Interviewer: The target is a bacterial DUF4262 domain-containing protein, possibly just one domain of it.

Target sequence: METNERIVSRKIREDLRRYGWTVLSTVYHNVAFIHTLGLHWSYQHPDFEVLGLPEALGTALLNELAQRVKNGQRVRSGDLLEDVAEDVALWVTANPLDPEGTPLLNGRLRIIWPDNDGRYPWDADCEPCSRTQLLFPDSTMPNREELEAQALSQFALPT

Starting nanobody, numbered sequentially like the target: QVQLQESGGGLVQSGGSLRLSCAASRNIDSFLSMGWYRQAPGNQRELVASISFTGRTKYVDSVKGRFTISRDIAENTVYLQMNSLNPEDTAVYYCKGRNSLDPRTYDYWGKGTQVTVSS

The predicted pose of the binder on its target:
């Protein structure tokens, strides 16, 4: 058990040195919770998080996004990412709850992924596998209309 | 490091069928997408079919209804069933997989397999 903590700490330090980020995972209410660490410090970009995907798949997804950030892409709340995986659109939001239901003050960007038929957790008949992103009925995850409003507000210039 | 190996190419008569296979050297359940590309002489390599991590498929218009991409996670293999082949389908077919489990490498290509359709 103490050896495992040393291995994880070494992985974090080595990944941060080599890549500028690492990917960490845990299980919360039987749902995989996966997030990056280090994008803020290394690339002045929010870290990413994703729920409900298997660990290996979620890790691959977040490494893909982190690599894009390293290469200069900027991702914002309300974005729809259509080029990360073929024919899959990923919504982005800055206002998720953490795994314990607490609002994040300087939070990560949550990635919202669709089921096999392109339905999201806010859609009727979304498959249970994709609905696992909703940890409980009161999830504060934005719906499509709220995400579109977030995207549009990014073009509003204060005067 | 992931290695992709194509098989199933060859010579076939117009109207015939072939099934291409792409065996991966490790589990494909962590691939964000896998797909088939083709390159005819003098042309750029083009997407033929892809399958995403959600299971959604995409096809170039010229093969819709004739080609079917599928995967067998237990066998670490992606397939391309090609029916109603015509001479315009003649090309080298490449398997591609996108996997970023290793942050340094996220696109893997096979060496290709030749498909030749005679008239």
């Amino acid at each position: 058990m103490e050896t495992n903590e040393r291995i994880v700490s070494r992985k974090i330090r080595e990944d941060l040195r080599r890549y500028g980020w690492t990917v960490l995972s845990t299980v919360y209410h039987n749902v995989a919770f996966i997030h990056t660490l280090g994008l803020h410090w290394s690339y002045q970009h929010p870290d990413f998080e994703v729920l409900g995907l298997p660990e290996a798949l979620g890790t691959a997804l977040l490494n893909e996004l982190a690599q894009r950030v390293k290469n200069g892409q900027r991702v914002r709340s309300g974005d729809l990412l259509e080029d990360v995986a073929e024919d899959v659109a990923l919504w982005v939001t800055a206002n998720p709850l953490d795994p314990e239901g607490t609002p994040l003050l300087n939070g990560r960007l949550r990635i919202i992924w669709p089921d096999n038929d392109g339905r999201y957790p806010w859609d009727a008949d979304c498959e249970p596998c994709s609905r696992t992103q909703l940890l409980f009925p009161d999830s504060t995850m934005p719906n499509r209309e709220e995400l579109e409003a977030q995207a549009l507000s990014q073009f509003a210039l204060p005067t | 490091q992931v290695q992709l190996q194509e098989s199933g190419g060859g010579l076939v008569q117009s109207g015939g069928s072939l099934r291409l296979s792409c065996a991966a050297s490790r589990n494909i359940d962590s691939f964000l997408s896998m797909g088939w590309y083709r390159q005819a002489p003098g042309n750029q390599r083009e997407l033929v079919a892809s399958i995403s991590f959600t299971g959604r498929t995409k096809y170039v218009d010229s093969v819709k209804g004739r080609f079917t991409i599928s995967r067998d996670i237990a066998e670490n293999t992606v397939y391309l069933q090609m029916n109603s082949l015509n001479p315009e389908d003649t090309a080298v077919y490449y398997c591609k997989g996108r996997n970023s489990l290793d942050p340094r490498t996220y696109d893997y290509w096979g060496k290709g397999t030749q498909v030749t359709v005679s008239s």

Designer: The structures here are predictions, and every verdict on binding is computed from them rather than measured.

Interviewer: What does L32I do in the nanobody's CDR1?

Designer: It is disfavored by the calculation. Leucine rests against the target's A60, L61 and E64, whereas isoleucine leaves no reliable binding pose. Both are hydrophobic and equal in size, so branching next to the backbone may spoil the fit.

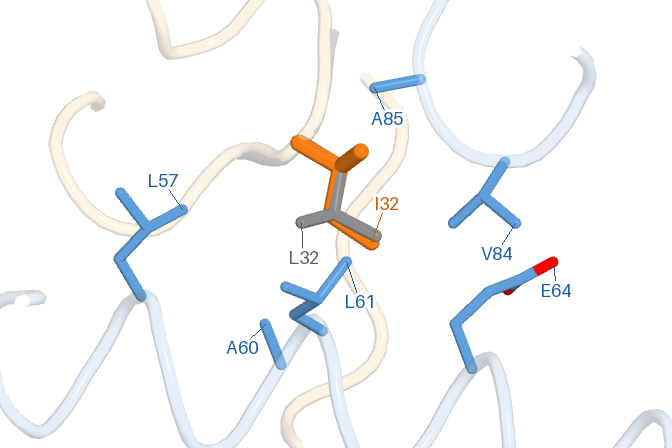
L32I beside target A60, L61 and E64, with the old side chain gray, the new one orange and the target's residues blue. Each close-up shows one of several predicted models, with close polar atoms joined by dashes; the text follows the consensus of the predictions, so the two can differ.

Interviewer: What about R104M, in CDR3?

Designer: The calculation disfavors it. Arginine lies against the target's Y19 and hydrogen-bonds to it; with methionine, the complex cannot be placed with confidence. Losing that polar contact could contribute, though this doesn't show that arginine is required.

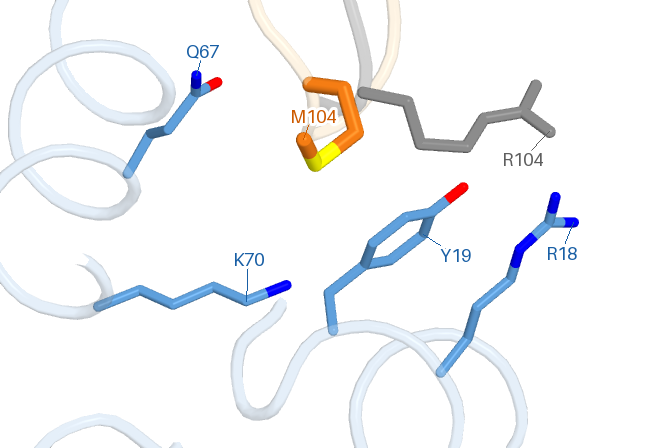
R104M with target R18, Y19, Q67 and K70.

Interviewer: And S52A, in CDR2?

Designer: This is strongly favored and becomes the best design so far. Serine only grazes the target's E86 and V88, and alanine grazes those plus A85. So small a shift doesn't explain the gain, although dropping a hydroxyl may suit these partly nonpolar surroundings.

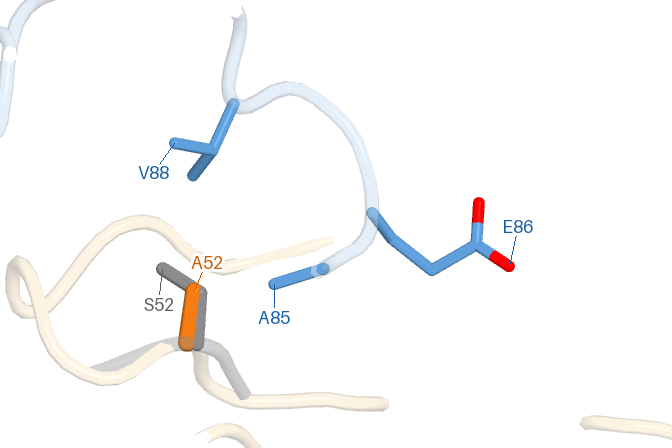
S52A with target A85, E86 and V88.

Interviewer: With A52 carried forward, how does R56S fare in the same loop?

Designer: It is heavily disfavored. Arginine lies along the target's D87 and V88, while serine hardly reaches them or N116. The binder's K58 also loses its packing and salt bridge with target E86. A long, positive side chain probably suits this acidic loop.

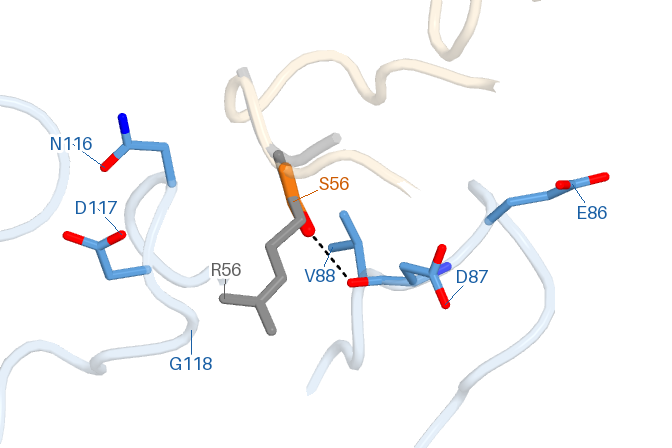
R56S with target E86, D87, V88 and N116.

Interviewer: What happens with F53M, also in CDR2?

Designer: The calculation goes strongly against it. Phenylalanine sits on the target's L57 and V88, and methionine yields no dependable pose. This hydrophobic patch seems to need a broad, rigid ring more than a flexible chain.

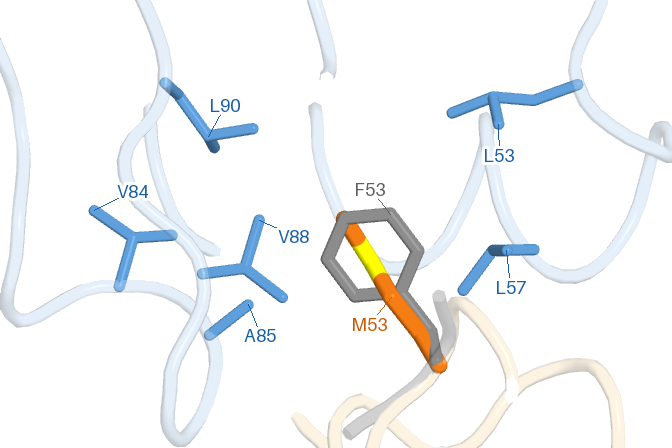
F53M with target L53, L57, A85 and V88.

Interviewer: How about S100R, in CDR3?

Designer: It is neither favored nor disfavored, so serine stays. Arginine keeps the contact with target A60 and the backbone hydrogen bond to N63, turns a hydrogen bond with E64 into a salt bridge, and reaches Q67. Elsewhere, the binder's S50 and R56 gain polar contacts, but its K58 lets go of target E86 and its L32 of A60. These changes may cancel out.

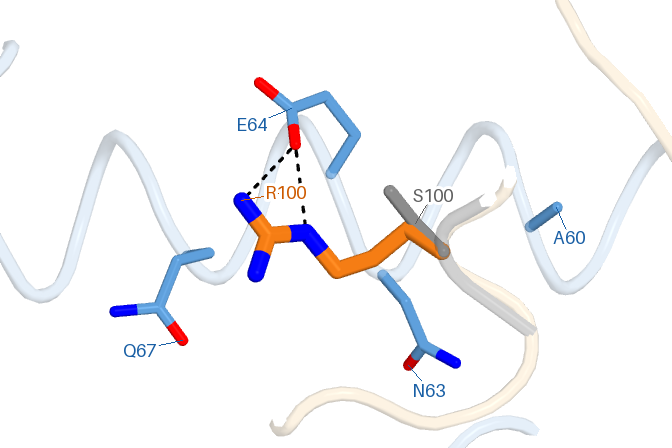
S100R with target A60, N63, E64 and Q67.

Interviewer: What does S33R do in CDR1?

Designer: It is strongly disfavored. Serine just brushes the target's A85, and with arginine no trustworthy pose emerges. Despite the acidic residues nearby, there may be too little room for such a long side chain.

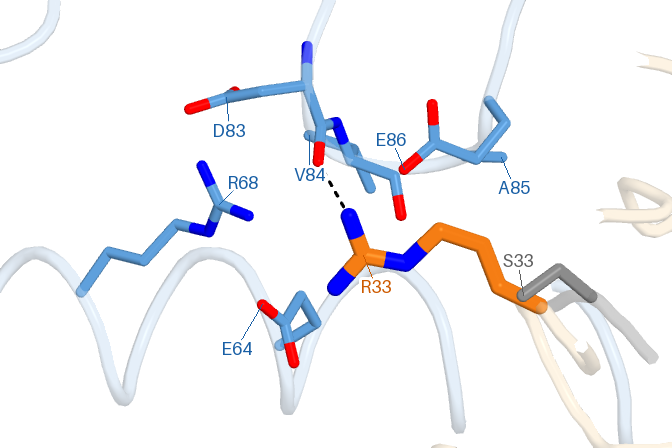
S33R with target E64, D83, A85 and E86.

Interviewer: And D102L, in CDR3?

Designer: The calculation disfavors it by a wide margin. Aspartate lightly touches the target's Y19 and N63, leucine only N63, and the binder's P103 stops packing against N63. Such faint contacts hardly account for the drop; perhaps aspartate helps shape the loop.

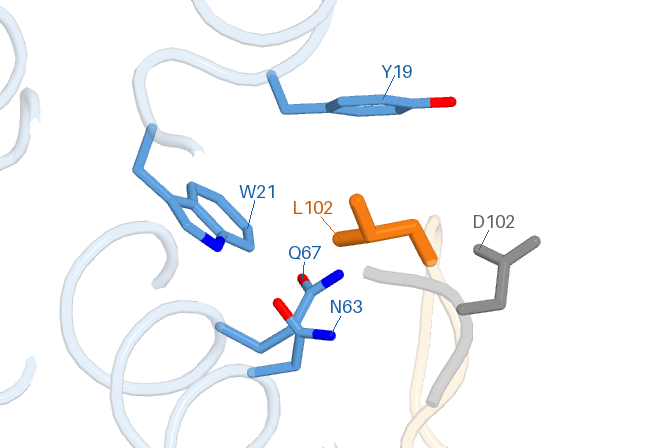
D102L with target Y19, W21 and N63.

Interviewer: What about L101M, next door?

Designer: That replacement is disfavored. Methionine keeps leucine's packing against target A56 and T59 and its backbone hydrogen bond to N63. The binder's R56 gains a salt bridge to target D87, while its P103 loses contact with N63. The contacts offer no clear reason for the result.

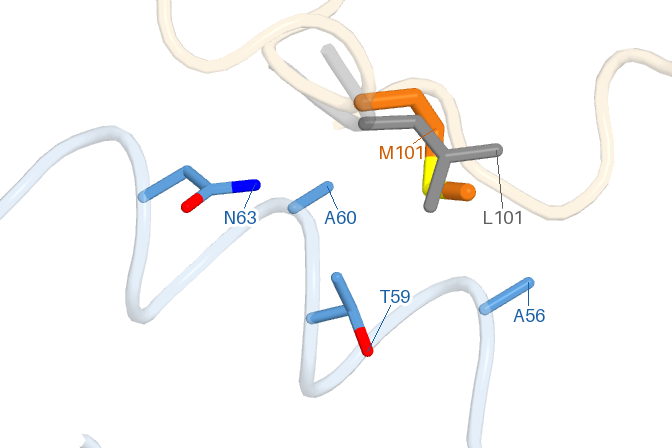
L101M with target A56, T59, A60 and N63.

Interviewer: How does L32N fare in CDR1?

Designer: It is heavily disfavored. Leucine's packing against target A60, L61 and E64 gives way to an uncertain pose. Asparagine is similar in shape, but its polar amide is probably a poor partner for alanine and leucine.

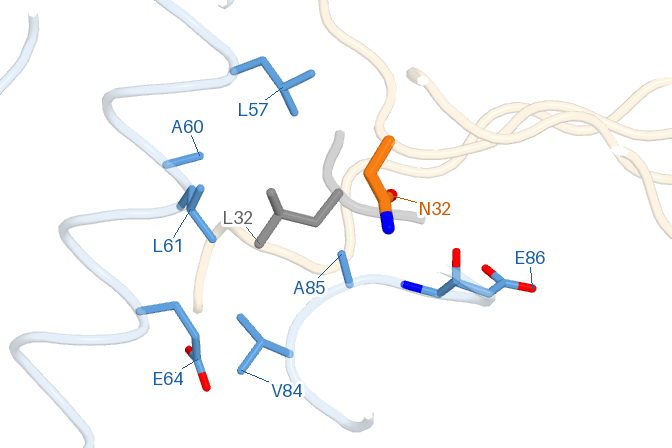
L32N with target L57, A60, L61 and E64.

Interviewer: And L32F?

Designer: The calculation strongly disfavors this too. Phenylalanine is hydrophobic, yet gives no reliable pose in place of leucine's contacts. Together, the replacements here suggest a site that selects for size and shape as well as nonpolar character.

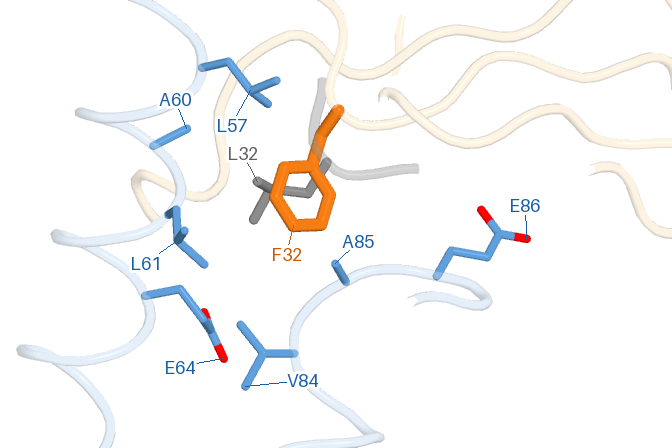
L32F with target L57, A60, L61 and E64.

Interviewer: What comes of P103N, in CDR3?

Designer: It is favored, giving a new best design so far. Proline packs against the target's Y19, W21 and N63. Asparagine keeps both aromatic contacts and adds a hydrogen bond to the W21 backbone, which proline cannot donate and which plausibly helps.

The wider interface shifts too. The binder's F53 reaches target W113, and its R56 gains a salt bridge to D87 and a backbone hydrogen bond to N116. Meanwhile, the binder's K58 and R98 lose salt bridges, and its S100 loses a backbone hydrogen bond.

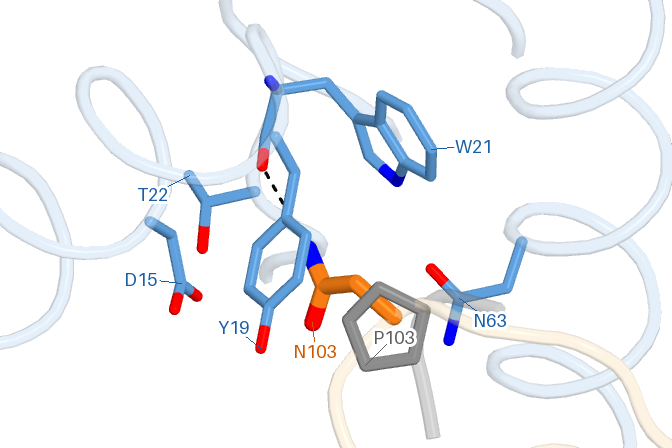
P103N with target Y19, W21 and N63.

Interviewer: Starting from that design, what does N103G do?

Designer: Glycine is disfavored, so asparagine stays. The hydrogen bond to target W21 disappears, and packing against Y19 and W21 fades to glancing contact. The binder's T105 also loses its backbone hydrogen bond to target Q67, though its K58 regains the salt bridge with E86. This suggests that asparagine contributes more than the removal of proline.

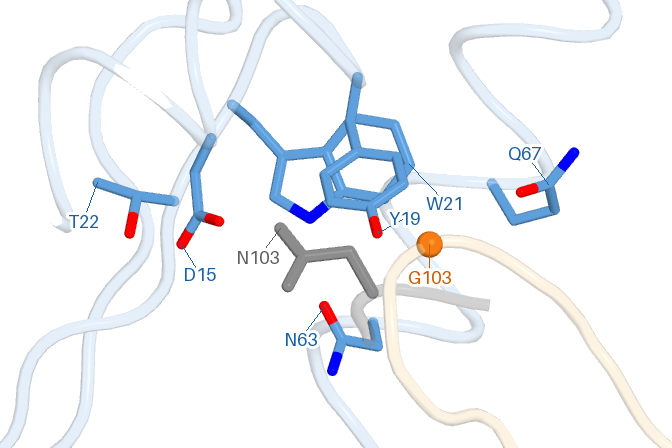
N103G with target Y19, W21, N63 and Q67.

Interviewer: What about R104S and T105V together, in CDR3?

Designer: The calculation favors the pair, and both are carried forward. By now the binder's R104 only skims target Y19 and Q67, as does serine. Valine gives up threonine's hydrogen bonds to target E64, but packs against N63 and E64 and keeps the backbone hydrogen bond to Q67.

The binder's R98 recovers its salt bridge with target E64, perhaps because threonine no longer competes for it. The binder's D102 switches its backbone hydrogen bond from target Y19 to N63, and its R56 loses the salt bridge to D87. Neither replacement is tested alone, so the credit can't be divided.

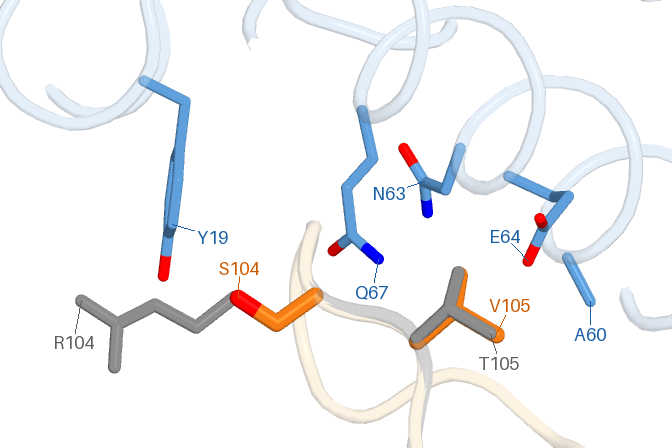
R104S and T105V with target Y19, N63, E64 and Q67.

Interviewer: How does S50G fare in CDR2?

Designer: This variant is disfavored. Serine rests against the target's E86, while glycine makes no lasting contact. Even a small side chain seems useful here, and glycine may also loosen the backbone.

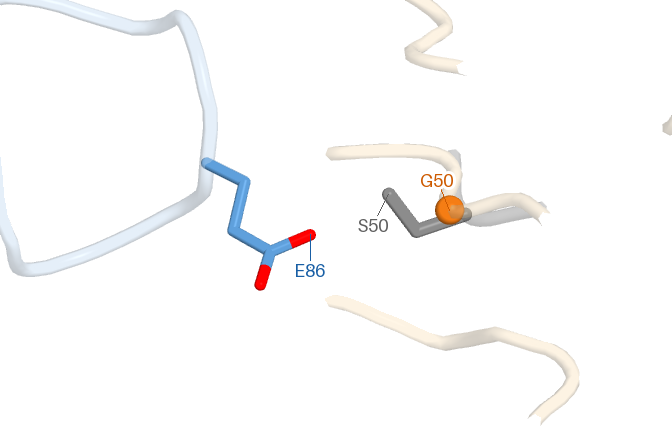
S50G with target E86.

Interviewer: And V105L, in CDR3?

Designer: It is strongly disfavored. Leucine still packs against target E64, but loses valine's contact with N63 and backbone hydrogen bond to Q67. The binder's L32 and R98 lose their hold on E64, and its D102 on N63, although its K96 gains a salt bridge to target E86. The larger side chain probably displaces its neighbors from this helix.

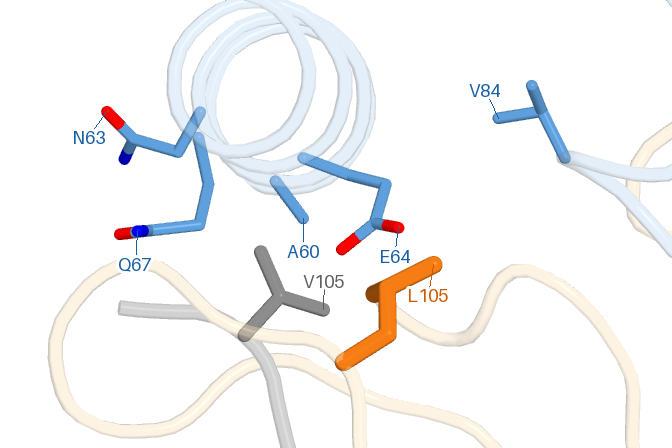
V105L with target N63, E64 and Q67.

Interviewer: Which design comes out best overall?

Designer: The one carrying S52A, P103N, R104S and T105V. The calculation strongly favors it over the start and predicts its interface with confidence.

Final sequence: QVQLQESGGGLVQSGGSLRLSCAASRNIDSFLSMGWYRQAPGNQRELVASIAFTGRTKYVDSVKGRFTISRDIAENTVYLQMNSLNPEDTAVYYCKGRNSLDNSVYDYWGKGTQVTVSS

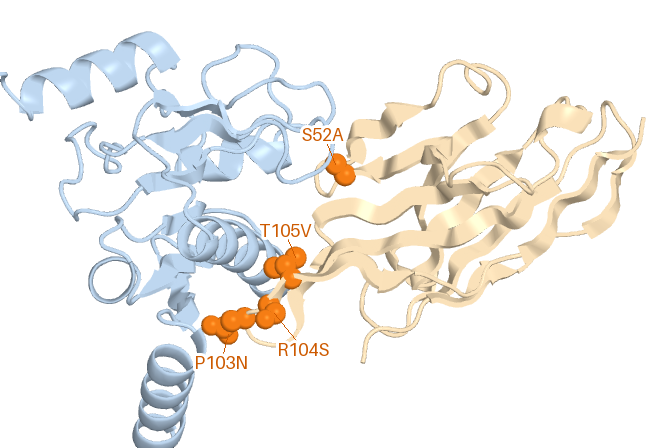
The whole final complex, with the target pale blue, the binder pale orange and side chains that differ from the start as orange spheres.

Interviewer: So what does this target want from a binder?

Designer: The predictions favor closely fitting hydrophobic side chains: the binder's L32 against target A60, L61 and E64, and its F53 against L53, L57, A85, V88 and W113. In CDR3, they favor N103, hydrogen-bonding to the backbone of target W21, and a compact V105, paired with S104, against target N63 and E64. The binder's R98 and K58 supply positive charge opposite target E64 and D87.

They also favor small residues at binder positions 33, 50 and 52, and keeping R56, L101 and D102. They weigh against extra bulk at 32, 33 or 105, a polar or differently branched residue at 32, glycine at 50 or 103, and methionine at 53, 101 or 104. An added salt bridge alone is no assurance of better predicted binding.